# Redesigning a minibinder for an HPt domain-containing protein

The target was an HPt domain-containing protein from Nitrogeniibacter mangrovi.

Target sequence: MNLETLEALGDASVPRLEDDSEAERQALARWLHSTKGALASVGLQALAKAIEEAERDVSDGAVPAPRVNDTVEAIGRRLGPAVAELRRYLETPVCSG

Starting minibinder: SPEIARRLVAELERKFEENPNLGQKVFNEVARRARRGEGLSQEELLEIIERVFAEEGIDMAEVLAELRELLRRAEAAAAQ

Computed backbone of the complex, before any changes:
């Protein structure tokens, strides 16, 4: 599986490890890394942390593919609770007054 | 106001909790943009959420409009 294939199919679902190859794991790790950065930049730090943990699992060959896939799938379901962190940006006192 | 922001975010969080597939759909769109090397702003995140809710027939337009206004004001204050 390559990045272009993932992009073409990714509109509907999160990538999964099908063959559990080194190439698939590397592609998933890059995908997670990019997504972590995007979520951190908008202030969803708890979700970015969960993605960082998933990155470690993907990179650890001892973690089996079904477990990795479950972890990545569960991240999306965590988005709702994570949006509570936006309060910090909306509640932060303004500098001017 | 902090109270208004807290209430609006809580309402949004509740809708995600009631509809678990919404979080997945928002996450997928964020991930898609990240794969393209595109930056993501908080305003764009709220636009994605707004679009996903509309697609699923969940009426949160007023809540999301208020959150976007609060975010715009916070960003303007931070730029000073």
């Amino acid at each position: 599986m390559n990045l272009e294939t993932l992009e073409a199919l990714g509109d509907a679902s999160v990538p999964r490890l099908e063959d559990d190859s080194e190439a698939e794991r590397q592609a998933l790790a890059r995908w997670l890394h990019s997504t972590k950065g995007a979520l951190a930049s908008v202030g969803l730090q708890a979700l970015a942390k969960a993605i960082e943990e998933a990155e470690r699992d993907v990179s650890d060959g001892a973690v089996p593919a079904p477990r990795v896939n479950d972890t990545v799938e569960a991240i999306g379901r965590r988005l709702g609770p994570a949006v509570a962190e936006l309060r910090r940006y909306l509640e932060t006192p303004v500098c001017s007054g | 106001s902090p109270e208004i922001a807290r209430r609006l975010v809580a309402e949004l969080e509740r809708k995600f909790e009631e509809n678990p597939n919404l979080g997945q759909k928002v996450f997928n769109e964020v991930a898609r943009r990240a794969r393209r090397g595109e930056g993501l702003s908080q305003e764009e995140l709220l636009e994605i959420i707004e679009r996903v809710f509309a697609e699923e027939g969940i009426d949160m337009a007023e809540v999301l409009a208020e959150l976007r206004e609060l975010l715009r004001r916070a960003e303007a204050a931070a730029a000073q």

Every structure and change in binding described here was predicted by computer, and none was measured.

1. Q24V + A31G scored far above the starting design and became the baseline. On the binder's second helix, Val24 kept the backbone hydrogen bond and packing that Gln24 had with target Gly76, and added packing against Arg77. Gly31 drew back from target Trp31 and Thr35, while binder Asn28 picked up target Val14. Losing the methyl group at 31 may have let the helix settle closer, though neither swap was tested alone.

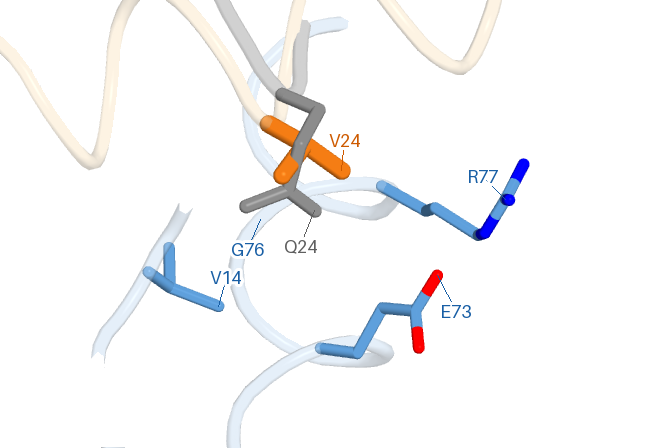
Q24V beside target Val14, Glu73, Gly76 and Arg77, with the old side chain in gray, the new one in orange and target residues in blue. The close-ups each come from a single predicted structure, whose polar contacts are dashed; the discussion ignores those that don't recur across predictions.

2. N28W + G31E scored far below the baseline. Binder Trp28 traded the asparagine's contacts with target Ser13 and Val14 for Leu6, Glu7, Pro15 and Trp31, and the new Glu31 pressed against target Trp31 and Ser34. Meanwhile, binder Val24 lost both its hydrogen bond and its packing. The added bulk probably levered the second helix out of its seat.

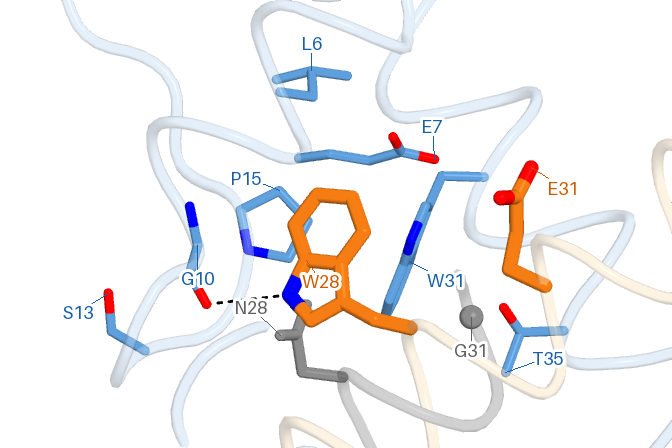
N28W + G31E with target Leu6, Glu7, Gly10, Ser13, Pro15, Trp31 and Thr35.

3. With G31Q + Q42M, the design fell far below the baseline. No reliable bound arrangement emerged, so the new contacts could not be read. Glutamine put a long side chain where glycine had just cleared target Trp31 and Thr35. On the third helix, methionine removed the amide that hydrogen-bonded to the backbone of target Val42. Crowding at binder position 31 would fit the previous mutant, but either swap could have contributed.

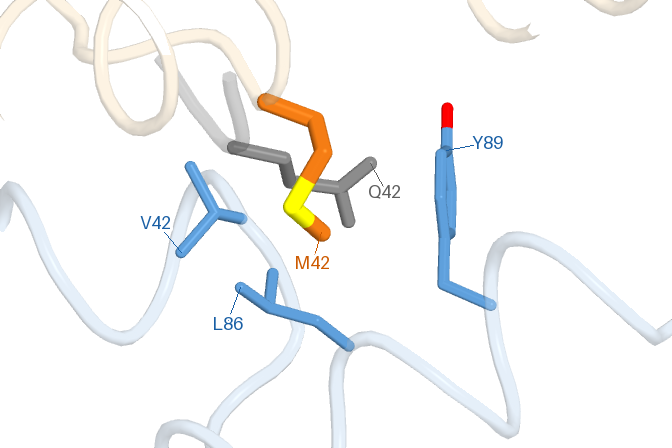
Q42M near target Val42, Leu86 and Tyr89.

4. E13I + L45Y also came in far below the baseline. Glu13, on the binder's first helix, had only brushed target Gly80, Pro81 and Ala84, while Leu45, on the third, had rested against target Val42. The mutant could not be placed on the target with confidence. A tyrosine ring and its hydroxyl may have been a poor fit for leucine's nonpolar niche, but that remained a guess.

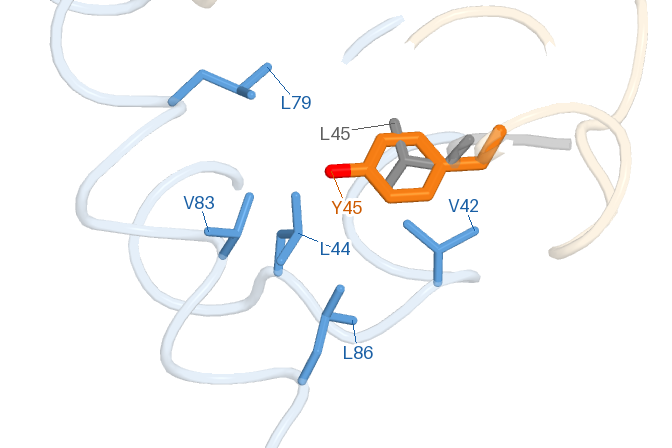
L45Y laid onto the baseline's pose, with target Val42, Leu44, Leu79, Val83 and Leu86.

5. L67W + A74G scored about level with the baseline and was not kept. On the fourth helix, Trp67 lay against target Leu86 and Leu90, where the leucine had only grazed Leu90. Binder position 74 stayed marginal. Elsewhere, binder Arg6 lost its salt bridge to target Glu91 and moved near the like-charged Arg87, which may have offset the extra hydrophobic contact.

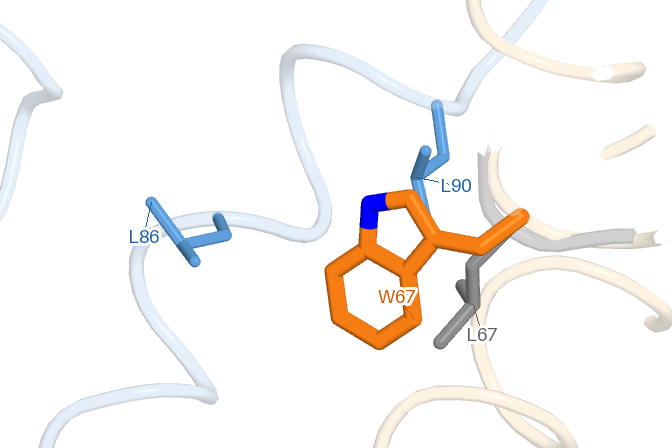
L67W next to target Leu86 and Leu90.

6. V24I + Q42N landed below the baseline. Binder Ile24 reproduced the valine's contacts with target Gly76 and Arg77. Asn42, one carbon shorter than glutamine, still touched target Val42 but lost the hydrogen bond to its backbone and the packing on Tyr89. The visible losses were at binder position 42, suggesting that reach mattered there, although the isoleucine could not be cleared.

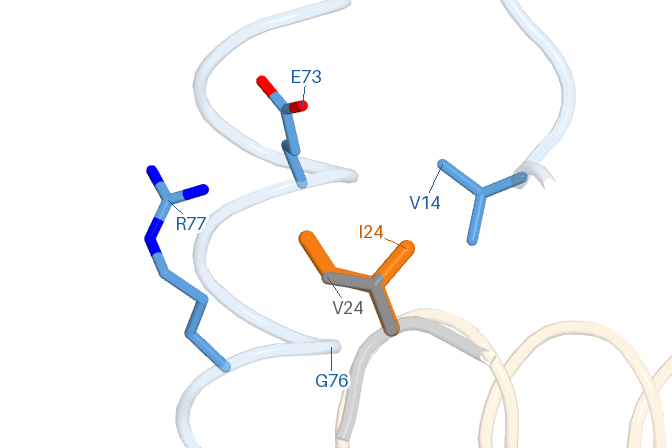
V24I with target Val14, Glu73, Gly76 and Arg77.

7. Swapping two amides for acids, N28D + Q42E, scored below the baseline. Binder Asp28 still met target Ser13 and Val14, and Glu42 still met target Val42 and Tyr89, but the hydrogen bond to the Val42 backbone disappeared. A carboxylate cannot donate a hydrogen bond as an amide can, and tucking either new charge away from water probably carried a cost.

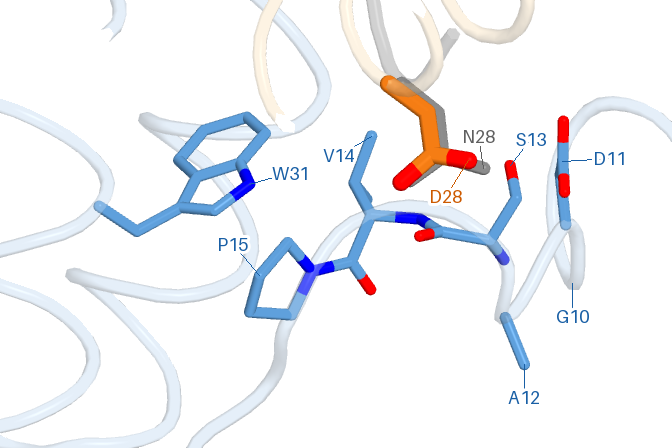
N28D among target Gly10, Asp11, Ala12, Ser13, Val14, Pro15 and Trp31.

8. R35L + A77I made little difference to the score, and the baseline stood. Late in the binder's second helix, Leu35 leaned on target Trp31, whereas arginine had made only glancing contact with Leu3. Ile77, on the fourth helix, just reached target Pro93. These modest nonpolar gains came with the loss of the salt bridge from binder Arg6 to target Glu91.

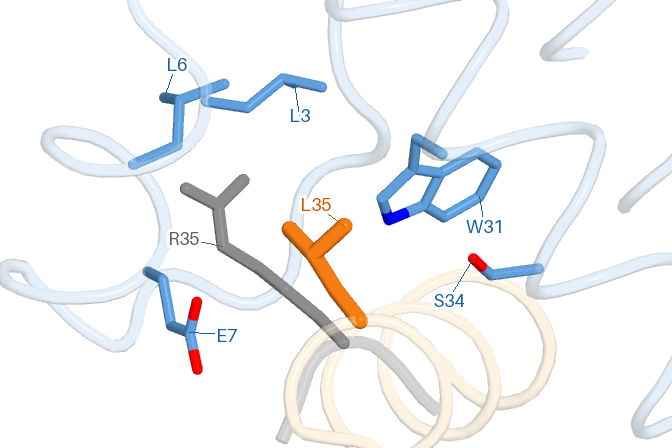
R35L near target Leu3, Leu6, Glu7, Trp31 and Ser34.

9. V24K + G31A dropped the design far below the baseline. Binder Lys24 formed a salt bridge with target Glu73, but sat near the positive Arg77 and gave up the backbone hydrogen bond to Gly76. Ala31 again packed against target Trp31 and Thr35, and binder Asn28 lost Ser13 and Val14. Asn28 had lacked that packing in the starting design too, hinting that even alanine at 31 held the helix away.

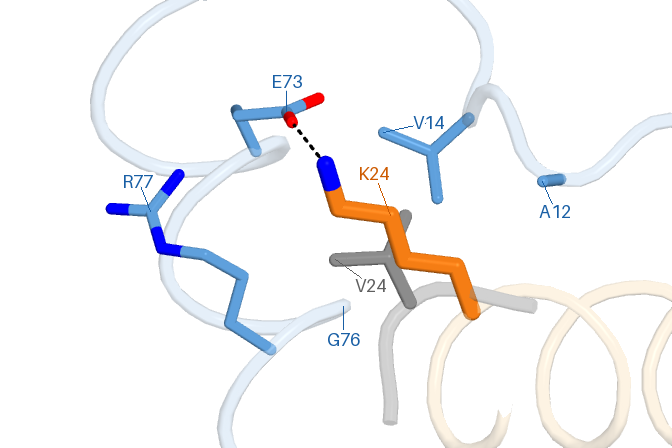
V24K with target Ala12, Val14, Glu73, Gly76 and Arg77.

10. G23F + N28L scored far below the baseline, and the modelled complex was too uncertain to interpret. Binder Gly23 had sat just off target Gly76 and Leu79, where a phenyl ring may have found no room. Leucine at binder position 28 replaced a polar amide beside the target's Ser13 and Val14 loop. Either change could have unsettled the second helix.

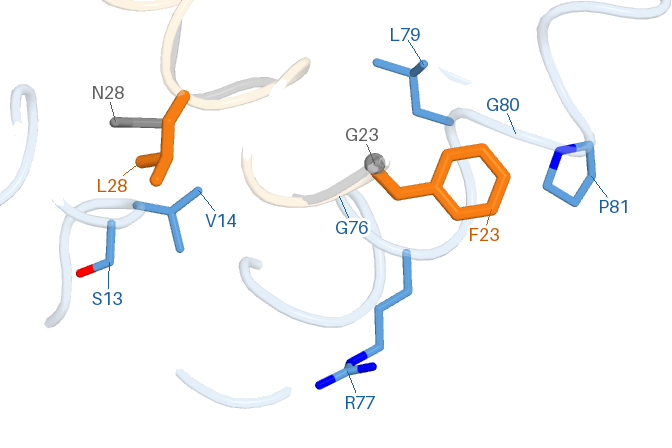
N28L + G23F laid onto the baseline's pose, with target Ser13, Val14, Gly76, Arg77, Leu79, Gly80 and Pro81.

11. The pair A34V + A74G finished below the baseline. Binder Val34 touched target Ser34 just as alanine had, and Gly74 remained on the fringe of Tyr89. Farther along the interface, binder Val24 lost its hydrogen bond to Gly76 and its contact with Arg77. Since A74G had appeared in the neutral fifth mutant, the branched valine was the likelier cause, perhaps by tilting the second helix.

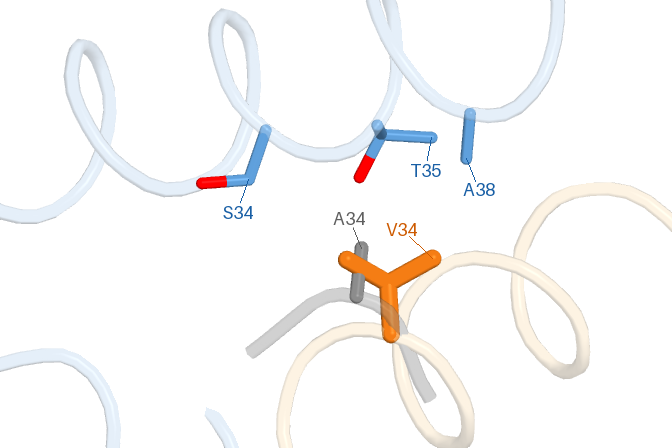
A34V facing target Ser34, Thr35 and Ala38.

12. V9I + R35Y scored above the baseline and replaced it. On the first helix, Ile9 kept the valine's contacts with target Ala84 and Arg87. Binder Tyr35 spread across target Leu3, Arg30 and Trp31, and binder Arg32 gained Glu7, although Arg6 lost its salt bridge to Glu91. A broad aromatic ring plausibly covered this patch better than arginine or leucine had, but Ile9 may have shared the credit.

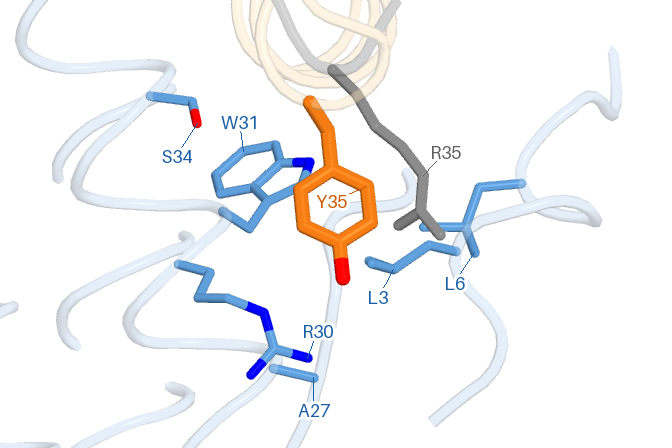
R35Y with target Leu3, Leu6, Ala27, Arg30, Trp31 and Ser34.

13. L40F + Q42T fell below the new baseline. In the loop after the binder's second helix, Phe40 kept the leucine's packing on target Ala38 and Val42 but lost the backbone hydrogen bond to target Ser41. Thr42 touched target Tyr89, giving up the glutamine's hydrogen bond and its packing on Val42 and Leu86. Both swaps seemed to loosen the binder's hold around target Val42.

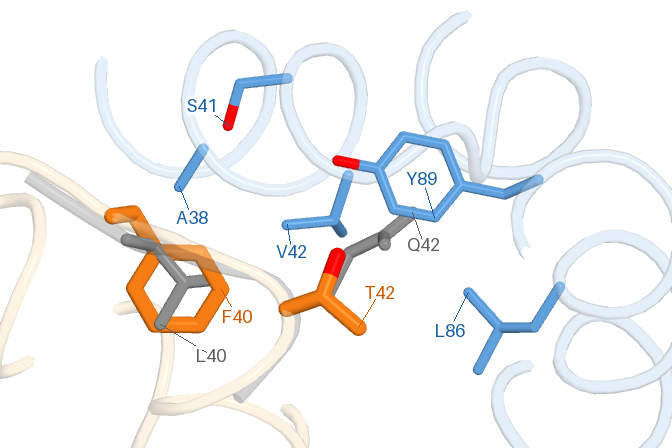
L40F + Q42T with target Ala38, Ser41, Val42, Leu86 and Tyr89.

14. Q42I + E56S scored roughly even with the baseline and was set aside. Binder Ile42 could not make the glutamine's hydrogen bond, but it packed against target Val42 and Tyr89. Position 56, also on the third helix, had no lasting contact with the target before or after. The hydrogen bond therefore looked replaceable, perhaps when a well-fitting nonpolar side chain made up for it.

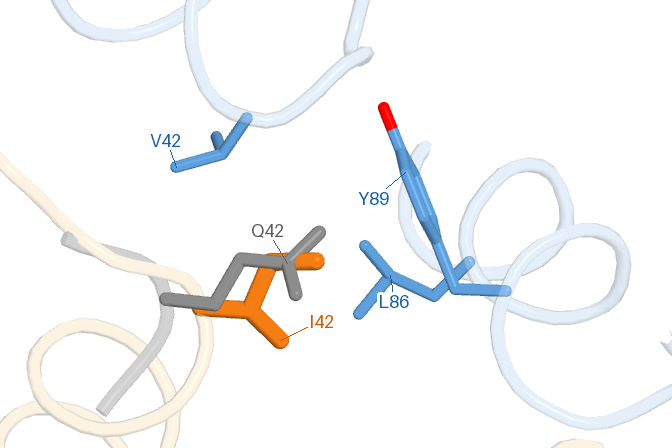
Q42I beside target Val42, Leu86 and Tyr89.

15. L40F + S41T came out below the baseline. This time binder Phe40 kept both the packing on target Ala38 and Val42 and the hydrogen bond to target Ser41. Binder Thr41 skimmed target Val42 much as serine had. The contacts did not explain the drop, though two lower-scoring mutants sharing Phe40 suggested that leucine suited this loop better.

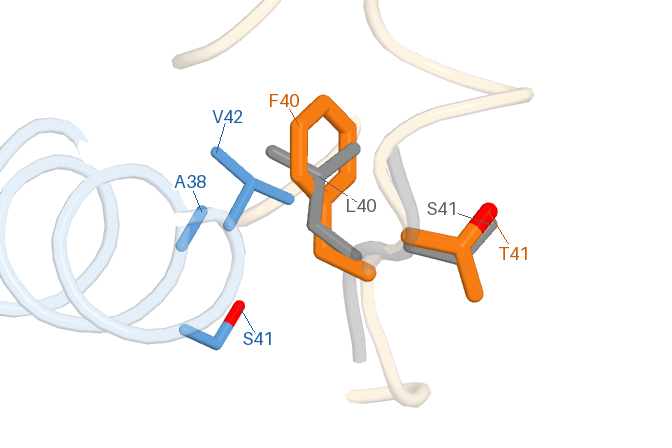
L40F + S41T near target Ala38, Ser41 and Val42.

16. P20L + Q42S scored below the baseline. At the start of the binder's second helix, Leu20 met target Arg77 as proline had. The small Ser42 lost the glutamine's hydrogen bond and its contact with target Leu86, and hardly reached Val42. That echoed the earlier asparagine and threonine mutants, though removing a rigid proline from the helix start may also have hurt.

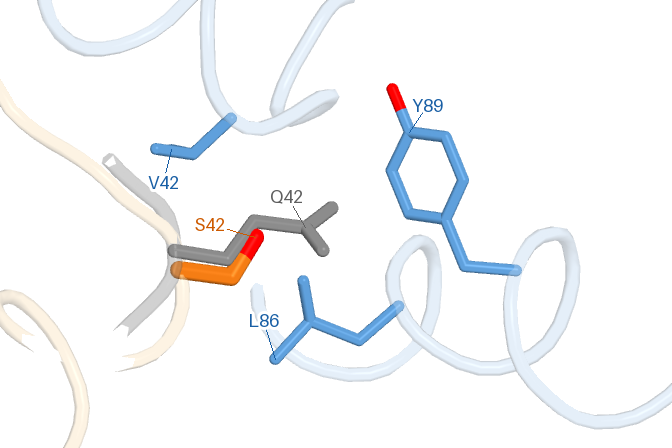
Q42S with target Val42, Leu86 and Tyr89.

17. L46F + E66R left the score essentially unchanged, so the baseline stayed. On the third helix, Phe46 turned a faint contact with target Leu86 into firm packing. Position 66, on the fourth helix, stayed clear of the target despite its reversed charge. As with Trp67, setting an aromatic ring against target Leu86 brought no evident gain.

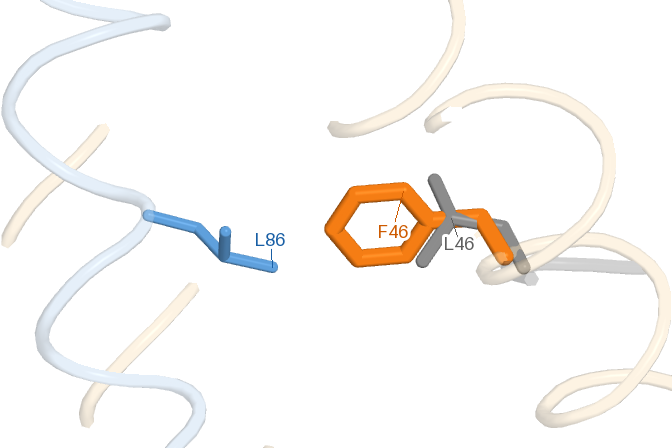
L46F next to target Leu86.

The best design was the twelfth mutant, which carried V9I + Q24V + A31G + R35Y and scored far above the start, with a confidently predicted interface.

Final sequence: SPEIARRLIAELERKFEENPNLGVKVFNEVGRRAYRGEGLSQEELLEIIERVFAEEGIDMAEVLAELRELLRRAEAAAAQ

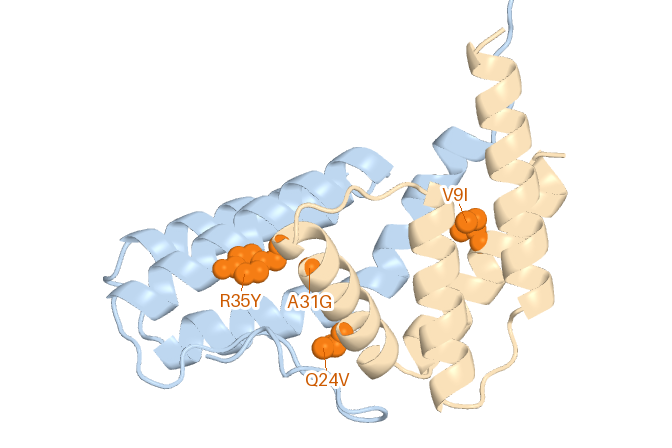
The final complex, with the target in pale blue, the binder in pale orange and the side chains that differ from the start as orange spheres.

The predictions favored a binder whose second helix lay close against the target. At its center, binder Phe27 touched target Val14, Trp31, Thr35, Leu39, Ile51, Ile75 and Gly76, with binder Val26 and Val30 on either side. On the first helix, nonpolar Ala5, Ile9, Leu12 and Phe16 lined the target helix from Leu79 to Leu90, and Glu13 formed a salt bridge with Arg87. Several of these, including Phe27, were never varied, so their importance was inferred from the structure.

Among the binder positions that were varied, the predictions favored a compact valine at 24, glycine at 23 and 31, and alanine at 34. They preferred asparagine at 28, where it hydrogen-bonded to the backbone of target Ser13, and an aromatic tyrosine at 35. Around target Val42, they favored leucine at 40 and 45, and at 42 either a hydrogen-bonding glutamine or a well-packed isoleucine.

Because the swaps came in pairs, the cautions were also inferences. The predictions argued against added bulk at binder positions 23, 28, 31, 34, 40 and 45, lysine at 24, acids at 28 and 42, and short polar side chains at 42. Extra hydrophobic contact with target Leu86 or Leu90 offered no clear predicted benefit.